# Designing an antibody Fv against bacterial small ribosomal subunit protein uS15

Target uS15 (residues written without a prefix): MGLDTSTKKQIINDHKLNDSDTGSTEVQIAILTKRILGLTDHLIQHNHDEITRRGLLRLVSQRRKLLRYLKSENTQRYLSIIATLNLRK

Starting Fv (heavy chain H:, light chain L:, each numbered sequentially): VH: EVQLVESGGGLVQPGGSLRLSCATSGYTRSFYLIHWMRQAPGKGLEWVAGIDTEDDETSHNQRFMDRFTISVDKSTSTAYMQMNSLRAEDTAVYYCARGGDGDNGALLFTFAVWGQGTLVTVSS VL: DIQMTQSPSSLSASVGDRVTITCRASQDIDSFLNWYQQKPGKAPKLLIYYADNLASGVPSRFSGSGSGTDYTLTISSLQPEDFATYYCQQYDDDPRTFGQGTKVEIK

Modelled complex:
């Protein structure tokens, strides 16, 4: 379910707004995106895992809410994170 | 500054119903996530339900889902919780809370702002 | 449901002490964890969000740490106003769940 420590640190470093930022909206969106990709890959091999499917749907919903908030708060940061993470489909 | 005020608590007999209200004032954002928590006397906190005020998406603690229903009236900035089939163990202070507006959304999934609570007593 | 277990359930400490409260989740919650302080008769107050971020207006003697299943709230030098009950809360999965609370009392 969760990301390992080194992967999480890399994501924080790649998306932090400053050296002390470990929990900004972009960091949380990026972490959710990595988890979503991992659960999606898991479900390709384990199509019957309904517990994981519900977890995936919840993560997608959470990411959508953060993106919606960021778009309303700061359009430039929204466009930047979408481009960086290759979203908007 | 955002403020939340709960109302609608009181004394009710087992099997009865109440509707709790959570009025929001000082609101500065187009949408927020709002939640109900409860705390039985001398006990810890328990999450009951939440609603996204933009699309009305709800989430419920399954132990209460069939008895407690959350809604929002956007025109009055008021969230509601309809409580049915009340039992003695539902006696608690009920709080509404919402996410914060700071840090560009980093506080969205927190309970940054709380109301004062409203007491519900379920007793014969 | 993700169970959150706090340790200790209560503690006694003196002003100036370093206080550490731990919170263990029954599964990895990827730092989707907040800390709250509650004084008697009052609503809870947010202290720490996303495991280790200090909420606005919270004194710097409070800090959060941890990852995976194990998280810690630290008060570096306890002050008289810090005697309260502290709760961790996960939001990785629904239902959102709180720890049982840790009561910090004066020694």
């Amino acid at each position: 379910m969760g990301l390992d420590t080194s992967t999480k640190k890399q994501i924080i470093n790649d998306h932090k707004l400053n050296d002390s930022d470990t929990g900004s909206t972009e960091v949380q969106i990026a972490i959710l995106t990595k988890r979503i990709l991992g659960l999606t890959d898991h479900l390709i091999q384990h199509n019957h895992d309904e517990i994981t499917r519900r977890g995936l749907l919840r993560l997608v919903s959470q990411r959508r809410k953060l993106l919606r908030y960021l778009k309303s708060e700061n359009t430039q940061r929204y466009l930047s994170i979408i481009a960086t993470l290759n979203l908007r489909k | 500054e955002v403020q939340l005020v709960e109302s609608g608590g009181g004394l009710v007999q087992p099997g009865g119903s109440l509707r709790l209200s959570c009025a929001t004032s000082g609101y500065t954002r187009s949408f927020y996530l709002i939640h109900w928590m409860r705390q039985a006397p001398g006990k810890g906190l328990e999450w009951v339900a939440g609603i996204d005020t933009e699309d009305d998406e709800t989430s419920h603690n399954q132990r209460f889902m069939d008895r407690f229903t959350i809604s929002v009236d956007k025109s009055t900035s008021t969230a509601y919780m309809q409580m049915n089939s009340l039992r003695a163990e539902d006696t608690a202070v009920y709080y509404c809370a919402r996410g914060g507006d700071g840090d560009n959304g980093a506080l969205l999934f927190t309970f940054a702002v709380w109301g004062q609570g409203t007491l519900v007593t379920v007793s014969s | 449901d993700i169970q959150m277990t706090q340790s200790p359930s209560s503690l006694s400490a003196s002003v100036g002490d370093r206080v550490t409260i731990t919170c263990r989740a029954s599964q990895d919650i990827d730092s989707f964890l907040n800390w709250y302080q509650q004084k008697p008769g009052k609503a809870p107050k947010l202290l720490i969000y996303y495991a280790d971020n200090l909420a606005s207006g919270v004194p710097s003697r409070f800090s959060g740490s941890g990852s995976g299943t194990d998280y810690t709230l630290t008060i570096s030098s306890l002050q008289p106003e810090d005697f309260a009950t502290y709760y961790c809360q996960q939001y990785d999965d629904d239902p959102r769940t709180f720890g049982q609370g840790t009561k910090v009392e004066i020694k």

All structures and binding changes here are computational predictions, not experimental observations.

## The acidic heavy-chain loop and the light-chain face

Does H:D52S + H:D55N + L:Y50L leave affinity intact?

Result: No, predicted affinity drops sharply, and the variant cannot be placed reliably. L:Y50 originally rests on T22, G23, Q28 and I31, while the CDR-H2 aspartates pair with R64, K65 and R68. Neutralizing them plausibly sacrifices attraction to this basic patch.

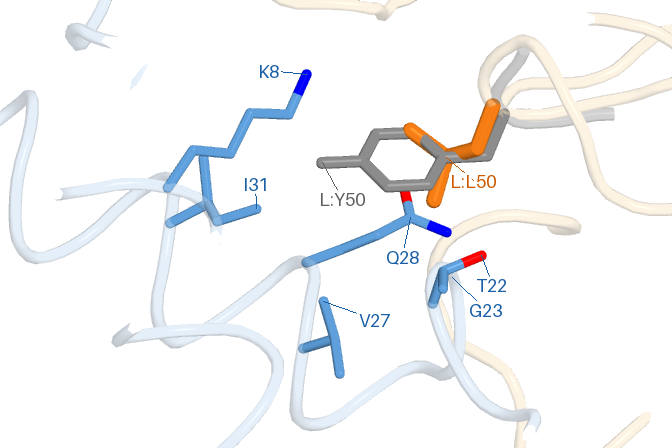
L:Y50L overlaid on the earlier pose near Q28 and I31, with the old side chain gray, the new orange and target residues blue. Each close-up shows one of several predicted models, with close polar atoms joined by dashes; only those that persist from model to model count as bonds in the text.

What is the expected effect of L:D28I + L:S31F + L:Y91S?

Result: It should enhance binding, and it becomes the working design. In CDR-L1, L:F31 trades serine's hydrogen bond to K8 for packing against target L3, K8 and I31, and L:I28 reaches M1. L:S91 gives up a Q28 hydrogen bond for a backbone bond to Q62. Covering more nonpolar surface may explain the gain.

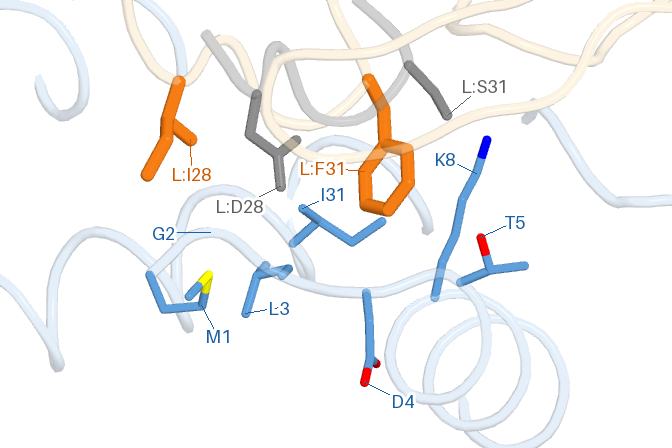
L:S31F and L:D28I beside target M1, L3, K8 and I31.

Would switching to L:D30Y + L:F32L + L:Y50H improve the working design?

Result: No, a predicted setback. L:Y30 loses aspartate's salt bridge to R35 and hydrogen bond to the target L3 backbone. The smaller L:L32 and L:H50 lose their packing against target L32 and I31, respectively.

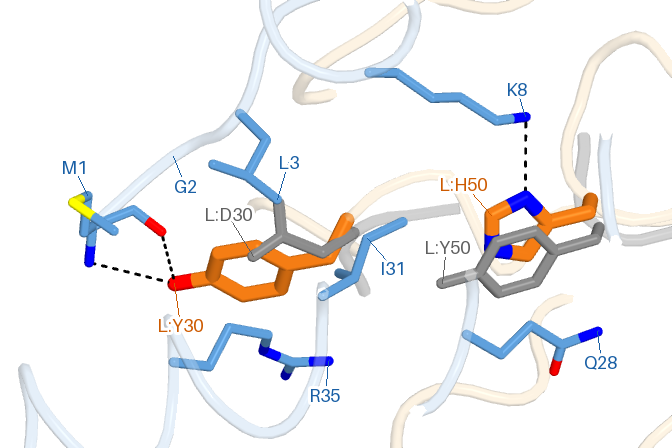
L:Y50H and L:D30Y near K8, Q28 and R35.

## CDR-H3 and the surrounding loops

Does H:A106P + H:F109Q + L:D92F weaken binding?

Result: Yes, greatly, in the model. H:P106 loses backbone hydrogen bonds to T25 and Q28, and H:Q109 only grazes the helix where phenylalanine covers Q62, K65 and L66. L:F92 reaches target L59 but forfeits salt bridges to R35 and R58.

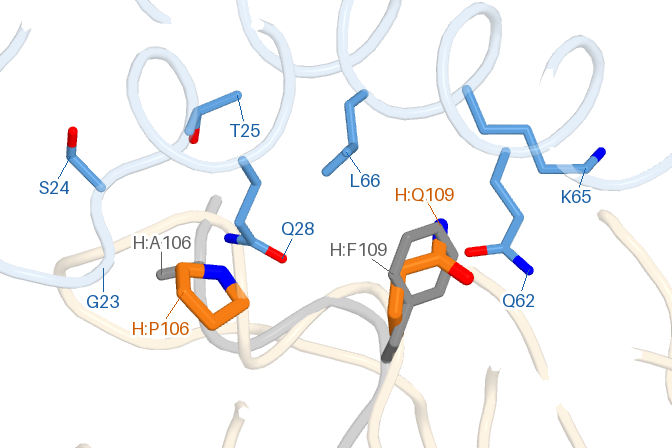
H:A106P and H:F109Q with T25, Q28, Q62 and L66.

How does H:S30T + H:E54L + H:G105P change affinity?

Result: It probably lowers it steeply, though no dependable pose emerges. Beforehand, H:S30 skims S72, H:E54 leans on R68, and H:G105 lies near T25, L66 and Y69. Proline might distort CDR-H3, but the cause is uncertain.

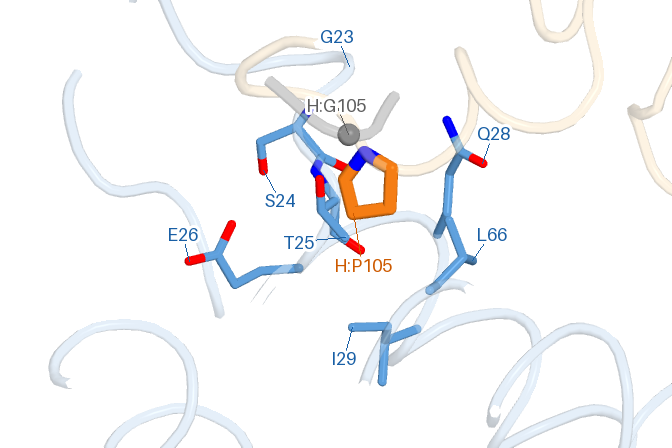
H:G105P overlaid on the earlier pose near T25 and L66.

Does H:Y32P + L:Y50L preserve affinity?

Result: Predicted affinity actually increases, and both replacements are kept. In CDR-H1, H:P32 meets Y69, whereas the tyrosine has no lasting contact. In CDR-L2, L:L50 retains K8 and Q28 but releases I31, which L:F32 picks up. Leucine is evidently tolerated here, suggesting that the first variant suffers from its missing aspartates.

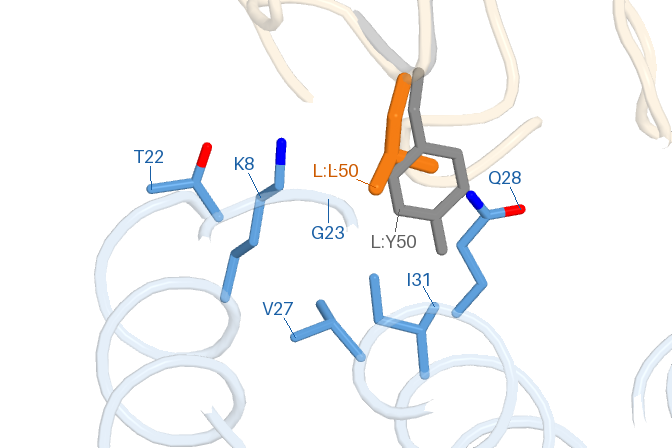
L:Y50L beside K8, Q28 and I31.

## The light-chain aromatic patch and heavy-chain loops

What should H:D103G + L:F31I do to binding?

Result: It is expected to diminish binding greatly. H:G103 adds a backbone hydrogen bond to Y69, but L:I31 holds only target I31, losing L3, D4 and K8. Isoleucine seems too short to span the surface that the ring covers.

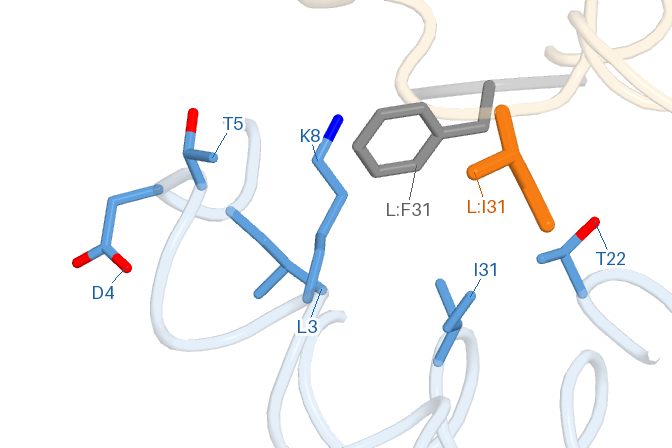
L:F31I with target L3, D4, K8 and I31.

Would adopting H:N104Y + L:F31K be an improvement?

Result: No, a large computed setback. H:Y104 keeps its T25 backbone bond and adds packing against E73 and N74. However, L:K31 finds no stable partner, and L:I28 lets go of M1 and G2. A positive charge probably suits this nonpolar patch beside K8 poorly.

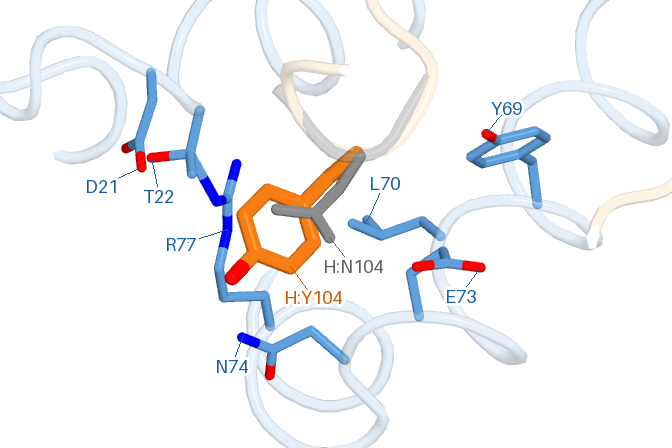
H:N104Y near E73, N74 and R77.

Does H:F31Y + H:D52Q + L:L50T weaken binding?

Result: Yes, predicted binding is far weaker. H:Y31 leaves Y69, and neutral H:Q52 loses the salt bridges to K65 and R68. L:T50 exchanges packing on K8 and Q28 for a Q28 hydrogen bond. A new salt bridge from H:E54 to R68 apparently cannot compensate.

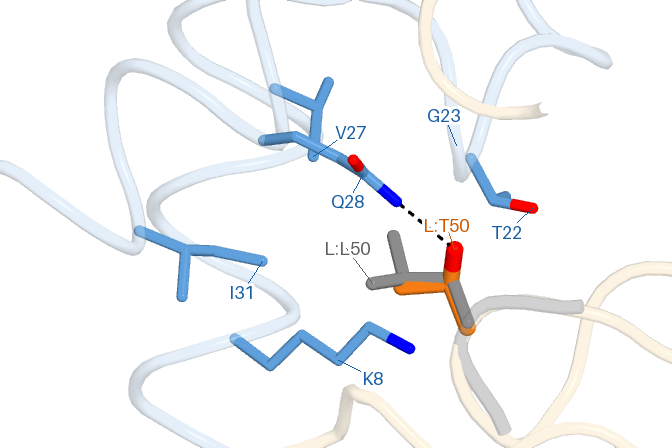
L:L50T beside K8 and Q28.

How does H:E54G + H:D103S + L:F32I alter affinity?

Result: It is predicted to lower it substantially. H:G54 has no side chain to lay against R68, and H:S103 merely brushes Y69. L:I32 loses the ring's packing against target Q28, I31 and L32, again suggesting that an aliphatic residue cannot fill this space.

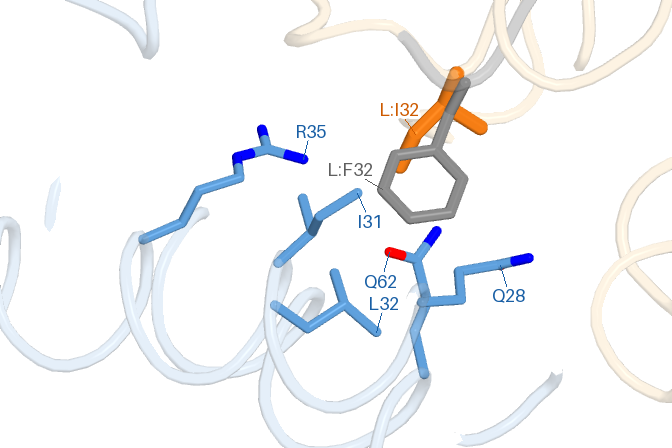
L:F32I with target Q28, I31 and L32.

## Around target R35 and Q28

Does H:F109Y + L:S91D + L:D92R leave affinity intact?

Result: No, modelled affinity falls sharply. H:Y109 preserves the ring's contacts, but in CDR-L3, L:D91 loses the backbone bond to Q62. L:R92 turns a salt bridge with R35 into a meeting of positive charges, a likely penalty.

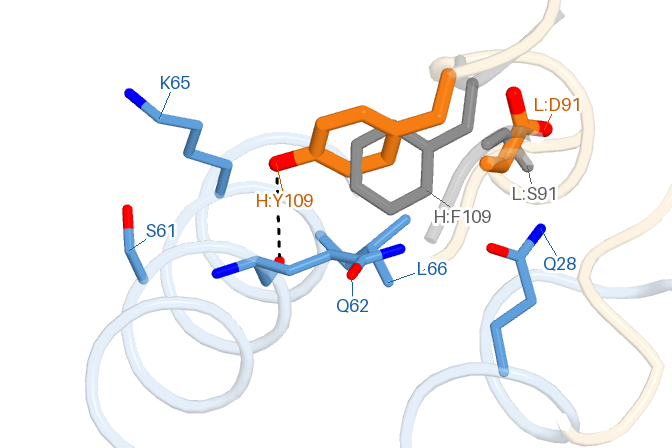
H:F109Y and L:S91D near Q62, K65 and L66.

What is the expected effect of H:L33F + H:A106D + L:F31I?

Result: It is expected to diminish binding. H:F33 settles against K65, but H:D106 loses the backbone bond to Q28, and L:I31 again reaches only target I31. Every variant that removes L:F31 fares worse, though none isolates it.

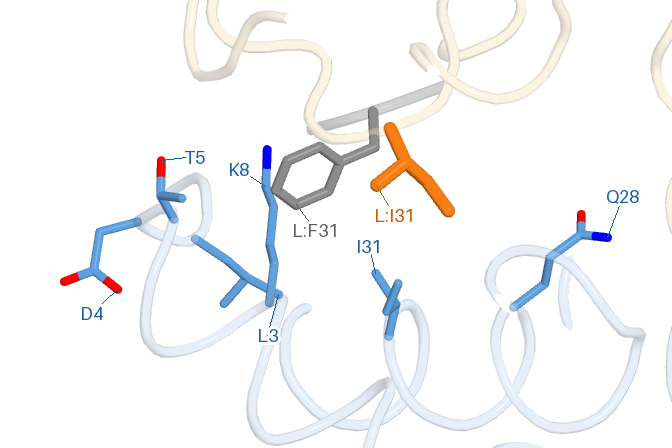
L:F31I near target L3, K8 and I31.

Would moving to H:L33Q + L:D30A + L:R96S improve the working design?

Result: No, a major predicted setback, with a shifted pose. H:Q33, like leucine, hardly reaches K65. L:S96 removes a positive charge near R58, but L:A30 gives up the R35 salt bridge and the bond to the target L3 backbone, which may help orient the binder.

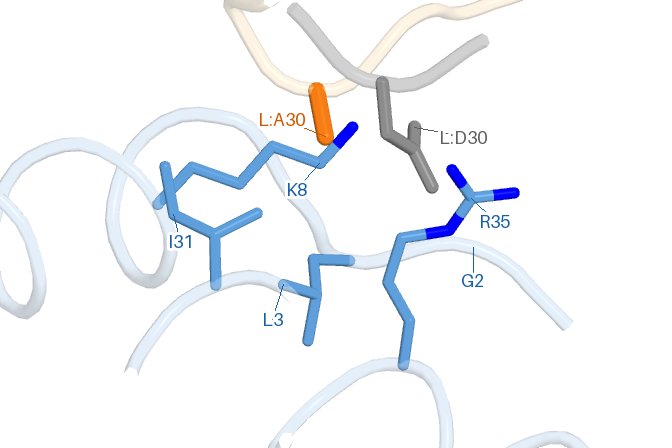
L:D30A with target G2, L3 and R35.

Does H:D55Q + L:F32K + L:L50Y weaken binding?

Result: Yes, severely by prediction, although the bound arrangement is uncertain. H:Q55 removes the charge that pairs with R64 and R68, while L:K32 replaces a ring packed against target Q28, I31 and L32. Either could hurt, and the effect of restoring L:Y50 cannot be separated.

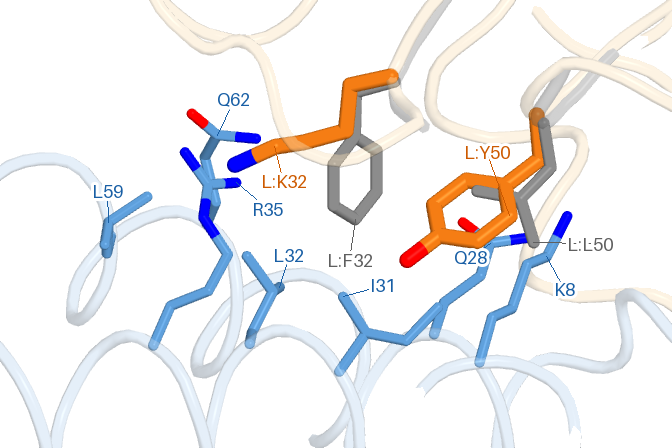
L:L50Y and L:F32K overlaid on the earlier pose near Q28, I31 and R35.

How does H:D56G + H:A106E + L:P95A change affinity?

Result: It is predicted to raise it, and this becomes the working design. H:E106 keeps alanine's backbone bond to Q28, while H:G56 and L:A95, like their predecessors, make no persistent contact. Elsewhere, L:D94 gains a salt bridge to K65 as L:D93 loses one to R58. These contacts do not clearly explain the gain.

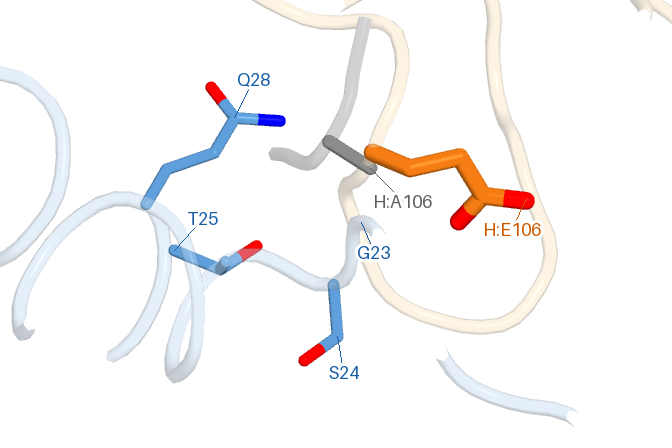
H:A106E beside S24, T25 and Q28.

Does H:P32I + H:L108I + L:D30E preserve affinity?

Result: No, computed affinity drops. H:I32 loses proline's light touch on Y69, while H:I108 still packs against L66 and Y69. L:E30 keeps its bond to the target L3 backbone but loses the R35 salt bridge, perhaps because the longer side chain misplaces the charge.

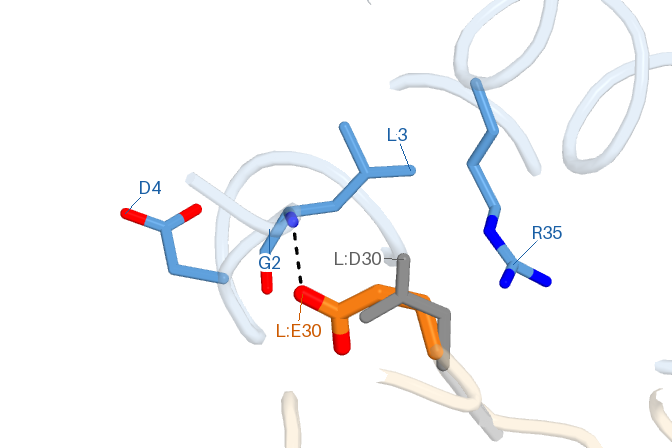
L:D30E with target L3 and R35.

## The whole interface

The best design carries H:Y32P + H:D56G + H:A106E + L:D28I + L:S31F + L:Y50L + L:Y91S + L:P95A and is predicted to bind far better than the start.

Its sequence: VH: EVQLVESGGGLVQPGGSLRLSCATSGYTRSFPLIHWMRQAPGKGLEWVAGIDTEDGETSHNQRFMDRFTISVDKSTSTAYMQMNSLRAEDTAVYYCARGGDGDNGELLFTFAVWGQGTLVTVSS VL: DIQMTQSPSSLSASVGDRVTITCRASQIIDFFLNWYQQKPGKAPKLLIYLADNLASGVPSRFSGSGSGTDYTLTISSLQPEDFATYYCQQSDDDARTFGQGTKVEIK

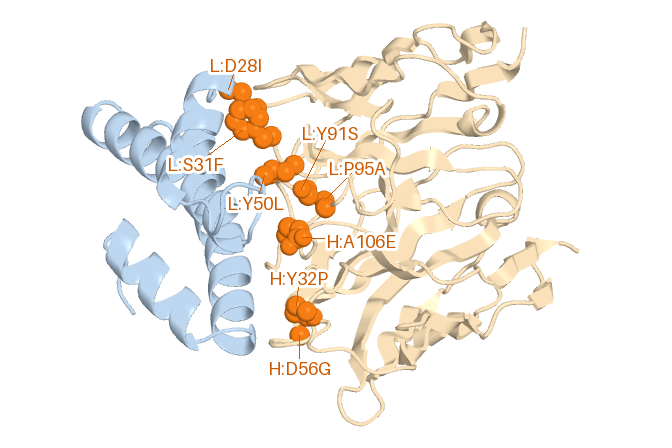
The final complex, with the target pale blue, the binder pale orange and replaced side chains as orange spheres.

Because replacements come in groups, preferences at single positions are inferences. The predictions favor nonpolar cover for the target's N-terminus and the helix around I31: phenylalanines at L:F31 and L:F32, flanked by L:I28 and L:L50. They also favor the hydrophobic H:L108 and H:F109 against the Q62 to Y69 stretch, with the CDR-H3 backbone free to bond to T25 and Q28.

Around this packing, they favor acids facing the target's basic residues: H:D52 and H:D55 at R68, L:D30 at R35, and L:D92 at R35 and R58. They argue against neutralizing or reversing those charges, lengthening L:D30, replacing the CDR-L1 rings with aliphatic residues or lysine, and putting proline at H:105 or H:106.